Nanobody variants against an amino acid decarboxylase from Anaerobacillus

Target sequence (possibly one domain of the enzyme): MLDVKVQGTTAIIDVRENVLRGEHPKNEVLEYVKNAKEVTRFEIHLPLKGEPMVALLQSIGLDAYIEELGAEHFRIIAKK

Starting nanobody, numbered sequentially along the chain: QVQLVESGGGLVQAGGSLRLSCAASGSDIKDSVAGWYRQAPGKQRELVAAISSTGKTIYADSVKGRFTISRDNAKNTVYLQMNSLKPGDTAVYYCNLMDFGRSDIENYWGQGTQVTVSS

Folding the sequences together gives this model.
């Protein structure tokens, strides 16, 4: 289950523990993003460089890029 | 080619200890997340413990305080110290590596080692 926090029109999705537990949350994240009508900006926190997730978000029309924030901590910013 | 070989399983009395080892070859584990999973007959495979490349650990609630995952990057080996074993810990234990060095996550699994805890 995704850990999502919504602050205004920004959703913060942290899947670092999900991935470390061996979960594959790619489809759940994509489904949330497609269905979150009140959200204009997504922050997705990952333990790895998530270029495939960035590409998926771009393919559905979002302006997406990834930043390294630290050891095993990356953040994708995706804007509608 | 990545290969994982588990060892250290066996039969042990309740309250006893075992140490599982997972020797990796074909990939350097220093940049990988390593984990131990277990599967009892008729049940789904479940996470027991995971350790990140930076040493962050996660444990299933059922093993917290009893099991310790560790890694030795120089030996390319992952360990699971299992203390205060209970009959409910009986399962096949599998080593897992998640390789983050590619554009996608690659998962590698060992063949498993049997742990049987008698009362």
């Amino acid at each position: 289950m995704l850990d999502v926090k919504v602050q205004g029109t920004t959703a913060i999705i942290d899947v670092r523990e999900n991935v470390l537990r061996g979960e594959h949350p790619k489809n759940e994240v994509l489904e949330y993003v497609k269905n979150a009508k009140e959200v204009t900006r997504f922050e997705i926190h990952l333990p790895l460089k998530g270029e495939p997730m960035v590409a998926l978000l771009q393919s559905i029309g979002l302006d997406a890029y990834i930043e390294e924030l630290g050891a095993e901590h990356f953040r994708i910013i995706a804007k509608k | 080619q990545v290969q994982l070989v588990e060892s250290g399983g066996g039969l042990v009395q309740a309250g006893g200890s075992l140490r599982l080892s997972c020797a990796a070859s074909g990939s350097d584990i220093k940049d990988s997340v390593a984990g131990w999973y277990r599967q009892a007959p008729g049940k789904q495979r479940e996470l027991v413990a995971a350790i990140s490349s930076t040493g962050k650990t996660i444990y299933a609630d059922s093993v917290k305080g009893r099991f310790t995952i560790s890694r030795d990057n120089a030996k390319n080996t992952v360990y699971l110290q299992m203390n205060s074993l209970k009959p409910g810990d009986t399962a096949v234990y599998y080593c897992n590596l998640m390789d983050f060095g590619r554009s996608d996550i690659e998962n590698y699994w060992g063949q498993g080692t049997q742990v049987t805890v008698s009362s």

All structures and all gains or losses in binding described here were computed, and none was checked by experiment.

1. The first variant was V33I+T54V+I58V, with one replacement in CDR1 and two in CDR2. The old residues had no assignable contacts, since the starting nanobody could not be placed reliably on the target. The variant came out ahead in the prediction and became the working design. I33 lay against target L20, V54 against target A71 and E72, and V58 against target E17, L20 and R21. Small branched hydrocarbons plausibly suited this surface, although no single replacement could be credited.

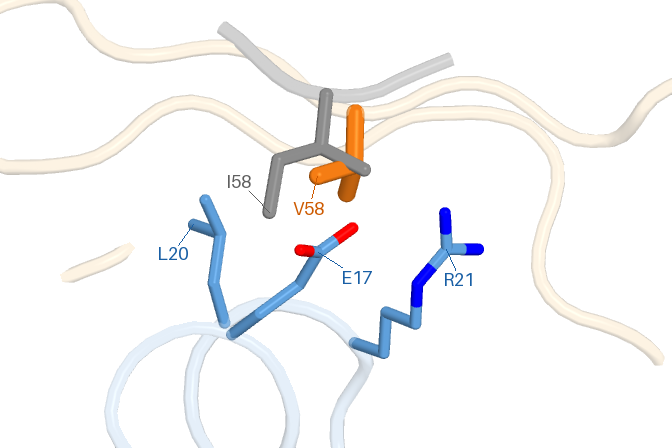
I58V beside target E17, L20 and R21, with the old side chain gray, the new one orange and the target's residues blue. Each close-up shows one of several predicted models, with close polar atoms joined by dashes; the text goes by what most predictions agree on, which may be fewer bonds.

2. I33L+V58E+I105L changed two residues at the target's E17–R21 helix and one in CDR3. I33 had touched target L20, V58 had touched target E17, L20 and R21, and I105 had rested on target H24 and L48. The combination was predicted to be very harmful, and no dependable binding mode remained. A carboxylate next to the target's L20 and acidic E17 was a possible cause, but both leucines also changed the shape of a contact.

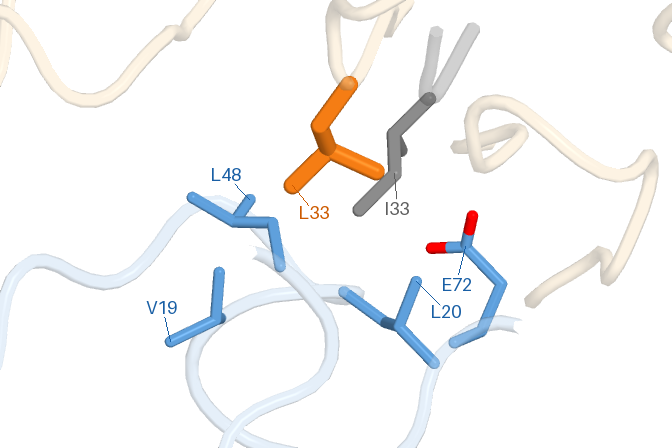
I33L with target V19, L20, L48 and E72.

3. S52I replaced a CDR2 serine that had made a hydrogen bond to target E72. The variant fell far behind in the prediction and could not be positioned with confidence. Isoleucine has no hydroxyl to offer a carboxylate, and its extra bulk may also have crowded the site.

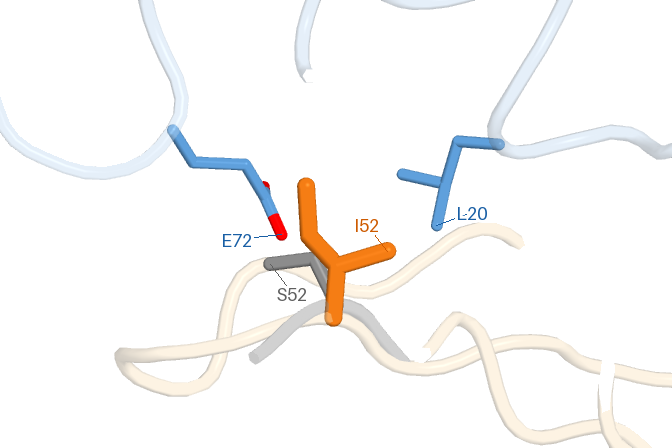
S52I, overlaid on the earlier design's pose, with target L20 and E72.

4. S52K put a lysine in place of the same serine, the hydrogen-bond partner of target E72. This was computed to be strongly unfavorable, again without a reliable pose. Lysine can pair with glutamate in principle, but its amine lies at the end of a long chain. Together with S52I, the result suggested that the position needed a short polar group.

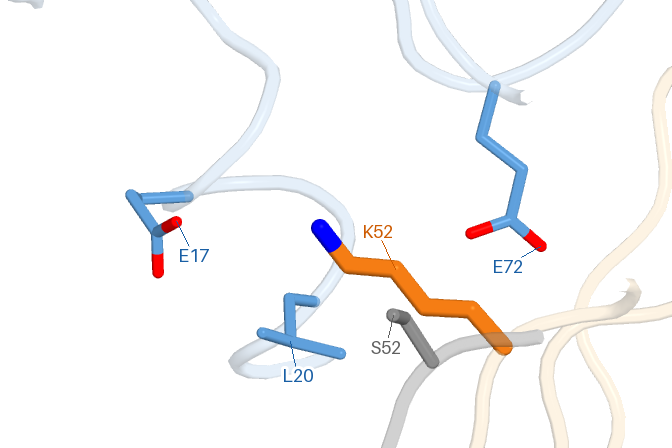
S52K with target E17, L20 and E72.

5. V58G removed the CDR2 side chain that had lain across target E17, L20 and R21. The variant was far inferior by the score, and its placement on the target became uncertain. Glycine leaves nothing to cover L20 and makes the backbone more flexible, so lost packing, a looser CDR2 or both could have been responsible.

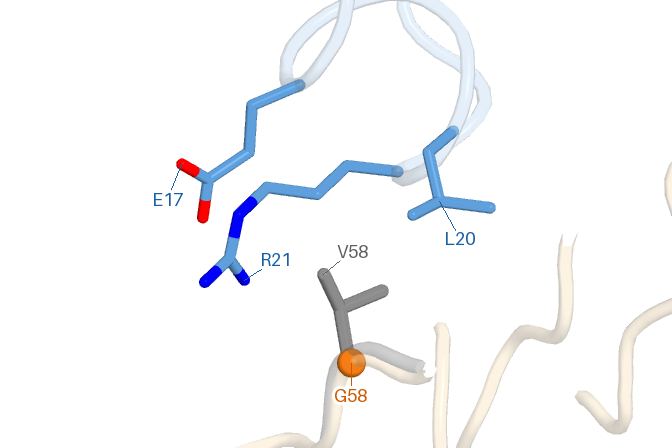
V58G, overlaid on the earlier design's pose, with target E17, L20 and R21.

6. M98Q changed a CDR3 methionine that had only grazed target V19, G22 and H24. The replacement was predicted to be helpful and entered the working design. Q98 formed hydrogen bonds to the backbone of target V19 and to target H24. Glutamine has about the reach of methionine but ends in an amide, which probably satisfied polar groups exposed where the target's helix gives way to a loop.

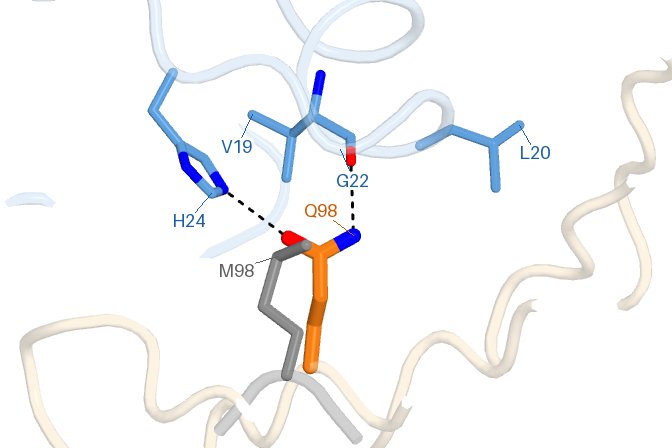
M98Q with target V19, L20, G22 and H24.

7. I51E+S53A+D104L altered CDR2 and CDR3. I51 had brushed target L20, S53 had bonded to target E72 through both backbone and side chain, and D104 had been in slight contact with target L48 and P52. The set was computed to be highly unfavorable. A53 kept only the backbone hydrogen bond, E51 remained marginal, and L104 settled on target P52, while binder F100 lost target P47 and E72. The missing hydroxyl may have mattered, as may a charge at position 51, which usually faces the nanobody's core.

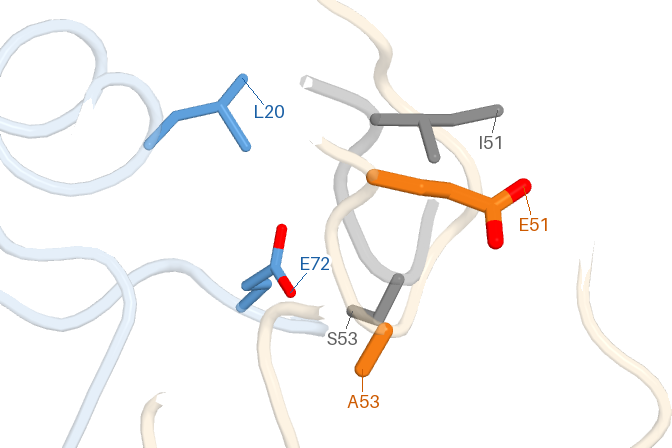
S53A and I51E with target L20 and E72.

8. V58Q+Y59D+Q98F came next. In CDR2, V58 had covered target E17, L20 and R21, and Y59 had just reached target R21; in CDR3, Q98 had bonded to the target's V19 backbone and H24. The prediction put this variant far behind, with no trustworthy pose. Phenylalanine could not make the hydrogen bonds of Q98, and glutamine made position 58 polar. Either might have been costly, and the part played by Y59D was unresolved.

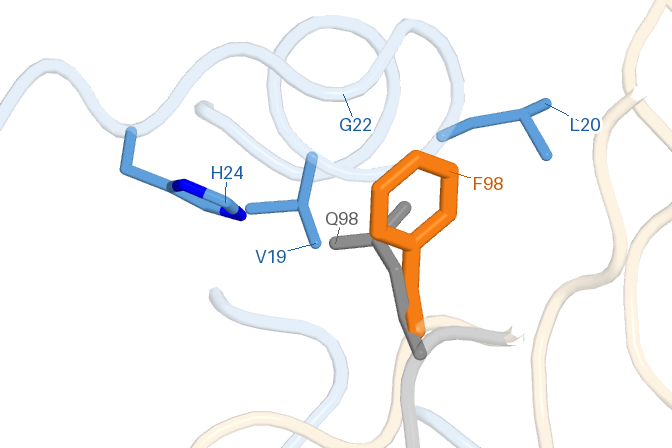
Q98F, overlaid on the earlier design's pose, with target V19, L20, G22 and H24.

9. I33F enlarged the CDR1 residue that now sat on target V19 and L20. It was predicted to be harmless but brought no clear gain, so I33 stayed. F33 kept both contacts and extended to target P47 and E72, the same two residues that binder F100 lost. Binder V54 exchanged its contact with target A71 for a backbone hydrogen bond to target E72. The ring seemed to redistribute contacts more than add to them.

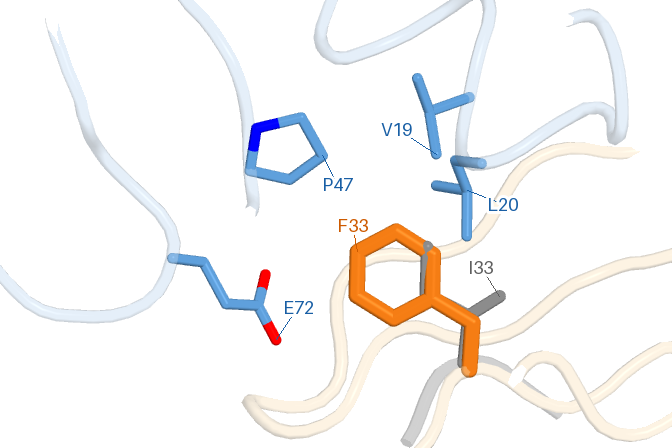
I33F with target V19, L20, P47 and E72.

10. In S52R+V54I+D104G, the old S52 had bonded to target E72, V54 had leaned on target A71, and D104 had skimmed target L48 and P52. The variant was much inferior by the score and had no well-defined pose. Every replacement of S52 so far had been bulkier and had fared this way, which made arginine the leading suspect, though the other two were not tested alone.

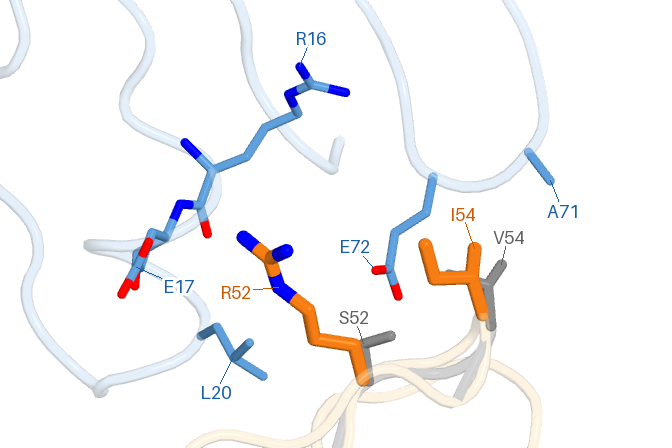
S52R and V54I, overlaid on the earlier design's pose, with target R16, E17, L20, A71 and E72.

11. S103Q lengthened a CDR3 residue that had rested against target E51. The variant came out about level in the prediction and was not kept. Q103 made only glancing contact with target E51 and P52. The position probably lay at the rim of the interface, where either polar side chain could remain in water.

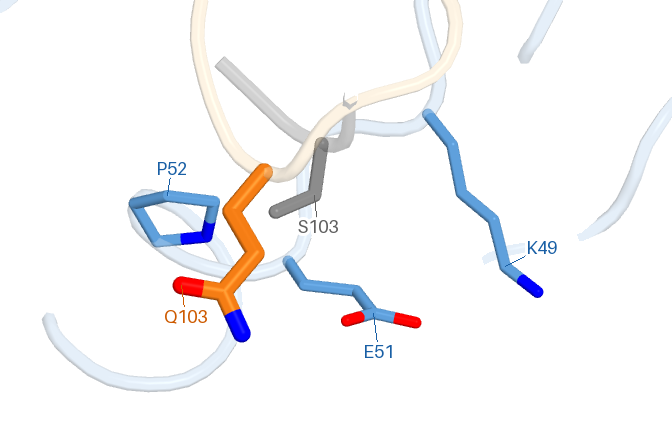
S103Q with target K49, E51 and P52.

12. F100L replaced the CDR3 ring that had touched target V19, P47, L48 and E72. The change was computed to be favorable and was carried forward. L100 itself retained only target L48 and E72, but binder K56 gained a salt bridge with target E17, binder S103 met target P52, and binder I105 reached target V19. A smaller side chain that was still hydrophobic may have let the surrounding loops seat better.

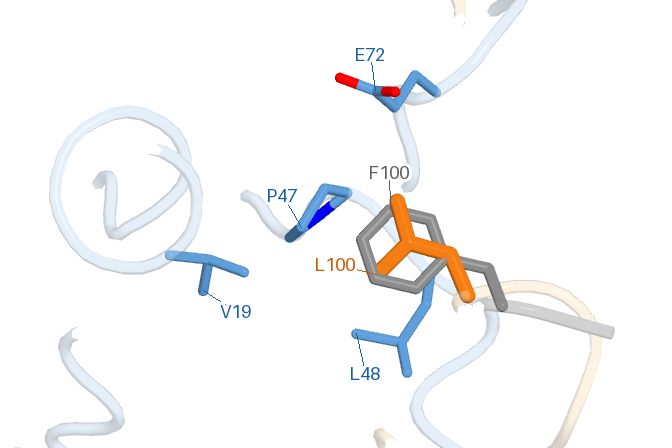
F100L with target V19, P47, L48 and E72.

13. A34L enlarged a CDR1 residue that had no persistent contact with the target. By the score it was neither superior nor inferior, and A34 was retained. L34 made no lasting contact either, consistent with a side chain pointing away from the interface.

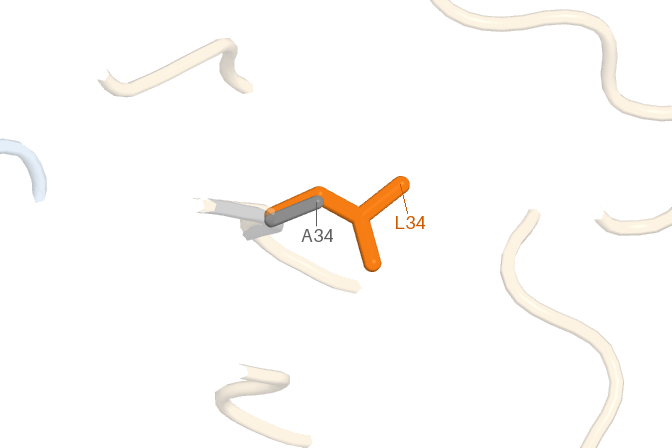
A34L, with no target residue near enough to be drawn.

14. L100K introduced a charge into CDR3 where leucine had lain on target L48 and E72. The replacement was predicted to be severely harmful. K100 only brushed target L48 and formed no salt bridge with target E72. Binder I33 picked up target P47, and contact with target P52 passed from binder S103 to D104. Since both phenylalanine and leucine had packed here, the site appeared to need a nonpolar group despite the nearby acid.

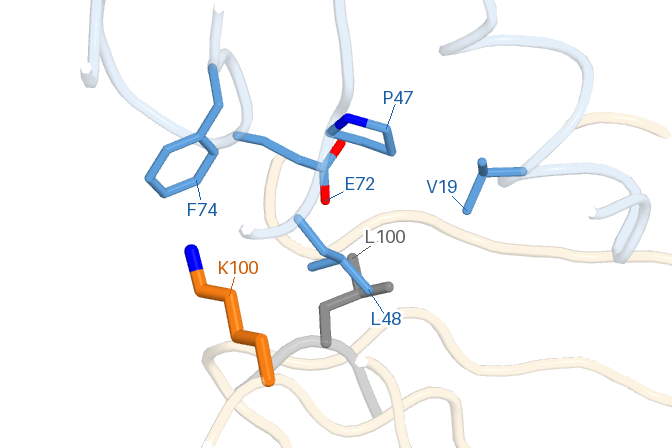
L100K with target V19, P47, L48, E72 and F74.

15. A50Y placed an aromatic ring in CDR2 where the alanine methyl had touched target L20. The variant ended far behind in the prediction, and no convincing complex was modelled. If a methyl group already reached L20, there was probably too little room for tyrosine.

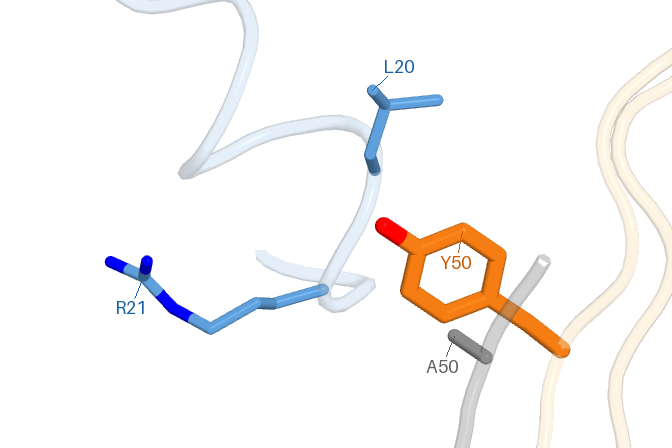
A50Y with target L20 and R21.

16. V58W+R102Y+I105A combined one CDR2 and two CDR3 replacements. V58 had contacted target L20 and R21, R102 had grazed target L48 and K49, and I105 had covered target V19 and L48. The combination was computed to be unfavorable. W58 kept the valine's partners, Y102 skimmed target L48, and binder V54 gained target E72, but A105 made only faint contact with target H24 and L48. Lost hydrophobic cover at position 105 was a plausible cause, though not an isolated one.

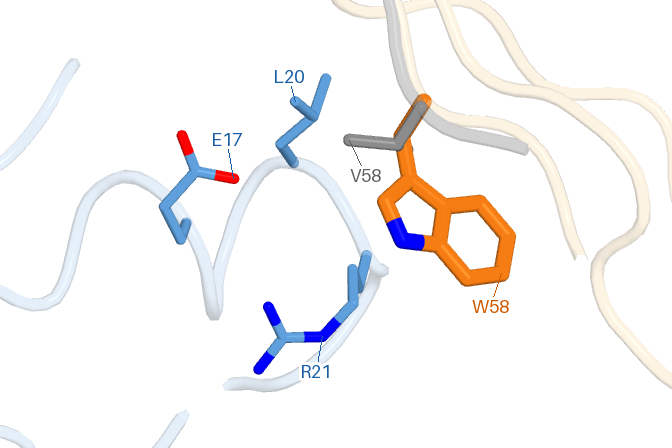
V58W with target E17, L20 and R21.

17. Q98R replaced the CDR3 amide that had bonded to the target's V19 backbone and H24. This variant was inferior by the score, and by a wide margin. R98 bonded to the backbone of target V19 and L20 but not to target H24. The salt bridge from binder K56 to target E17 and the contact of binder I105 with target V19 disappeared, while binder V54 and V58 gained target E72 and E17, respectively. The longer, charged side chain may have shifted the whole interface.

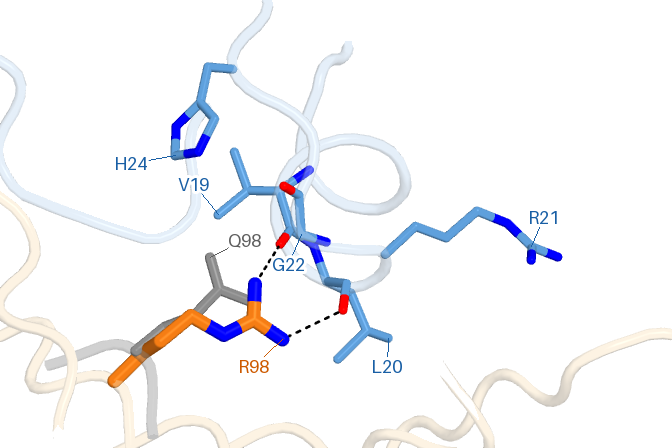
Q98R with target V19, L20, R21, G22 and H24.

18. D31T+R102G+N107Q changed three peripheral residues. D31 in CDR1 had no stable target contact; in CDR3, R102 had brushed target L48 and K49, and N107 had just reached target H24. The variant came out ahead in the prediction and became the working design. T31 still made no lasting contact and G102 remained marginal, but Q107 now lay against target H24. The longer amide may have helped, as may removing a positive charge near target K49, but the effects could not be separated.

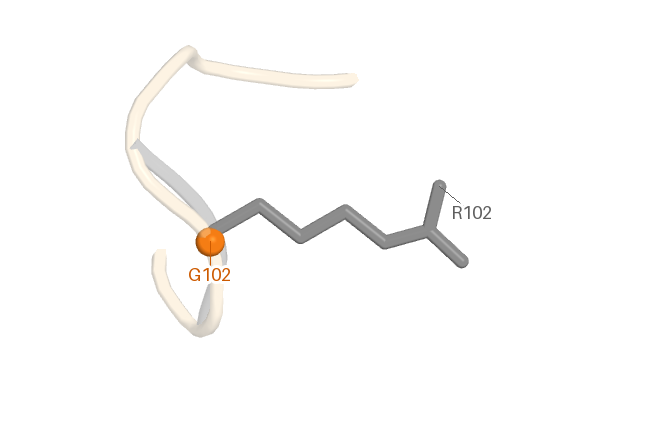
R102G, with no target residue near enough to be drawn.

The best design overall carried D31T+V33I+T54V+I58V+M98Q+F100L+R102G+N107Q. It was far ahead of the starting nanobody in the prediction, and its interface was modelled with confidence.

Final sequence: QVQLVESGGGLVQAGGSLRLSCAASGSDIKTSIAGWYRQAPGKQRELVAAISSVGKTVYADSVKGRFTISRDNAKNTVYLQMNSLKPGDTAVYYCNLQDLGGSDIEQYWGQGTQVTVSS

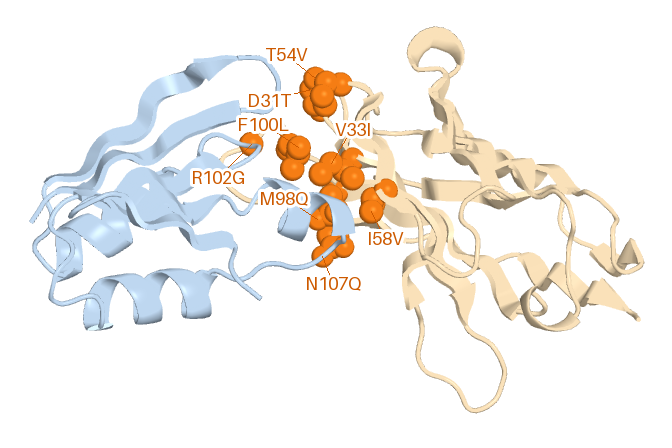
The whole final complex, with the target pale blue, the binder pale orange and the side chains that differ from the start as orange spheres.

The predictions favored compact nonpolar side chains over the target's V19, L20 and L48. Binder I33, A50 and V58 surrounded target L20, with V58 and framework L47 also resting on target R21. Binder L100 covered target P47, L48 and E72, binder I105 spanned target V19 and L48, and binder V54 met target A71. Phenylalanine was tolerated at binder position 33, but leucine was preferred to it at 100.

Among polar groups, the predictions favored the right length over a formal charge. Binder S52 was best left in place, and S53 bonded to target E72 through backbone and side chain. Binder Q98 linked the target's V19 backbone and H24, Q107 lay against target H24, and K56 paired with target E17 while touching target L20.

Taken singly, the replacements to avoid on the computed evidence were isoleucine or lysine at binder position 52, tyrosine at 50, glycine at 58, arginine at 98 and lysine at 100. Polar residues at 58 and alanine at 53 or 105 also fared poorly, but only in combinations. The replacements tried at 34 and 103 made little predicted difference.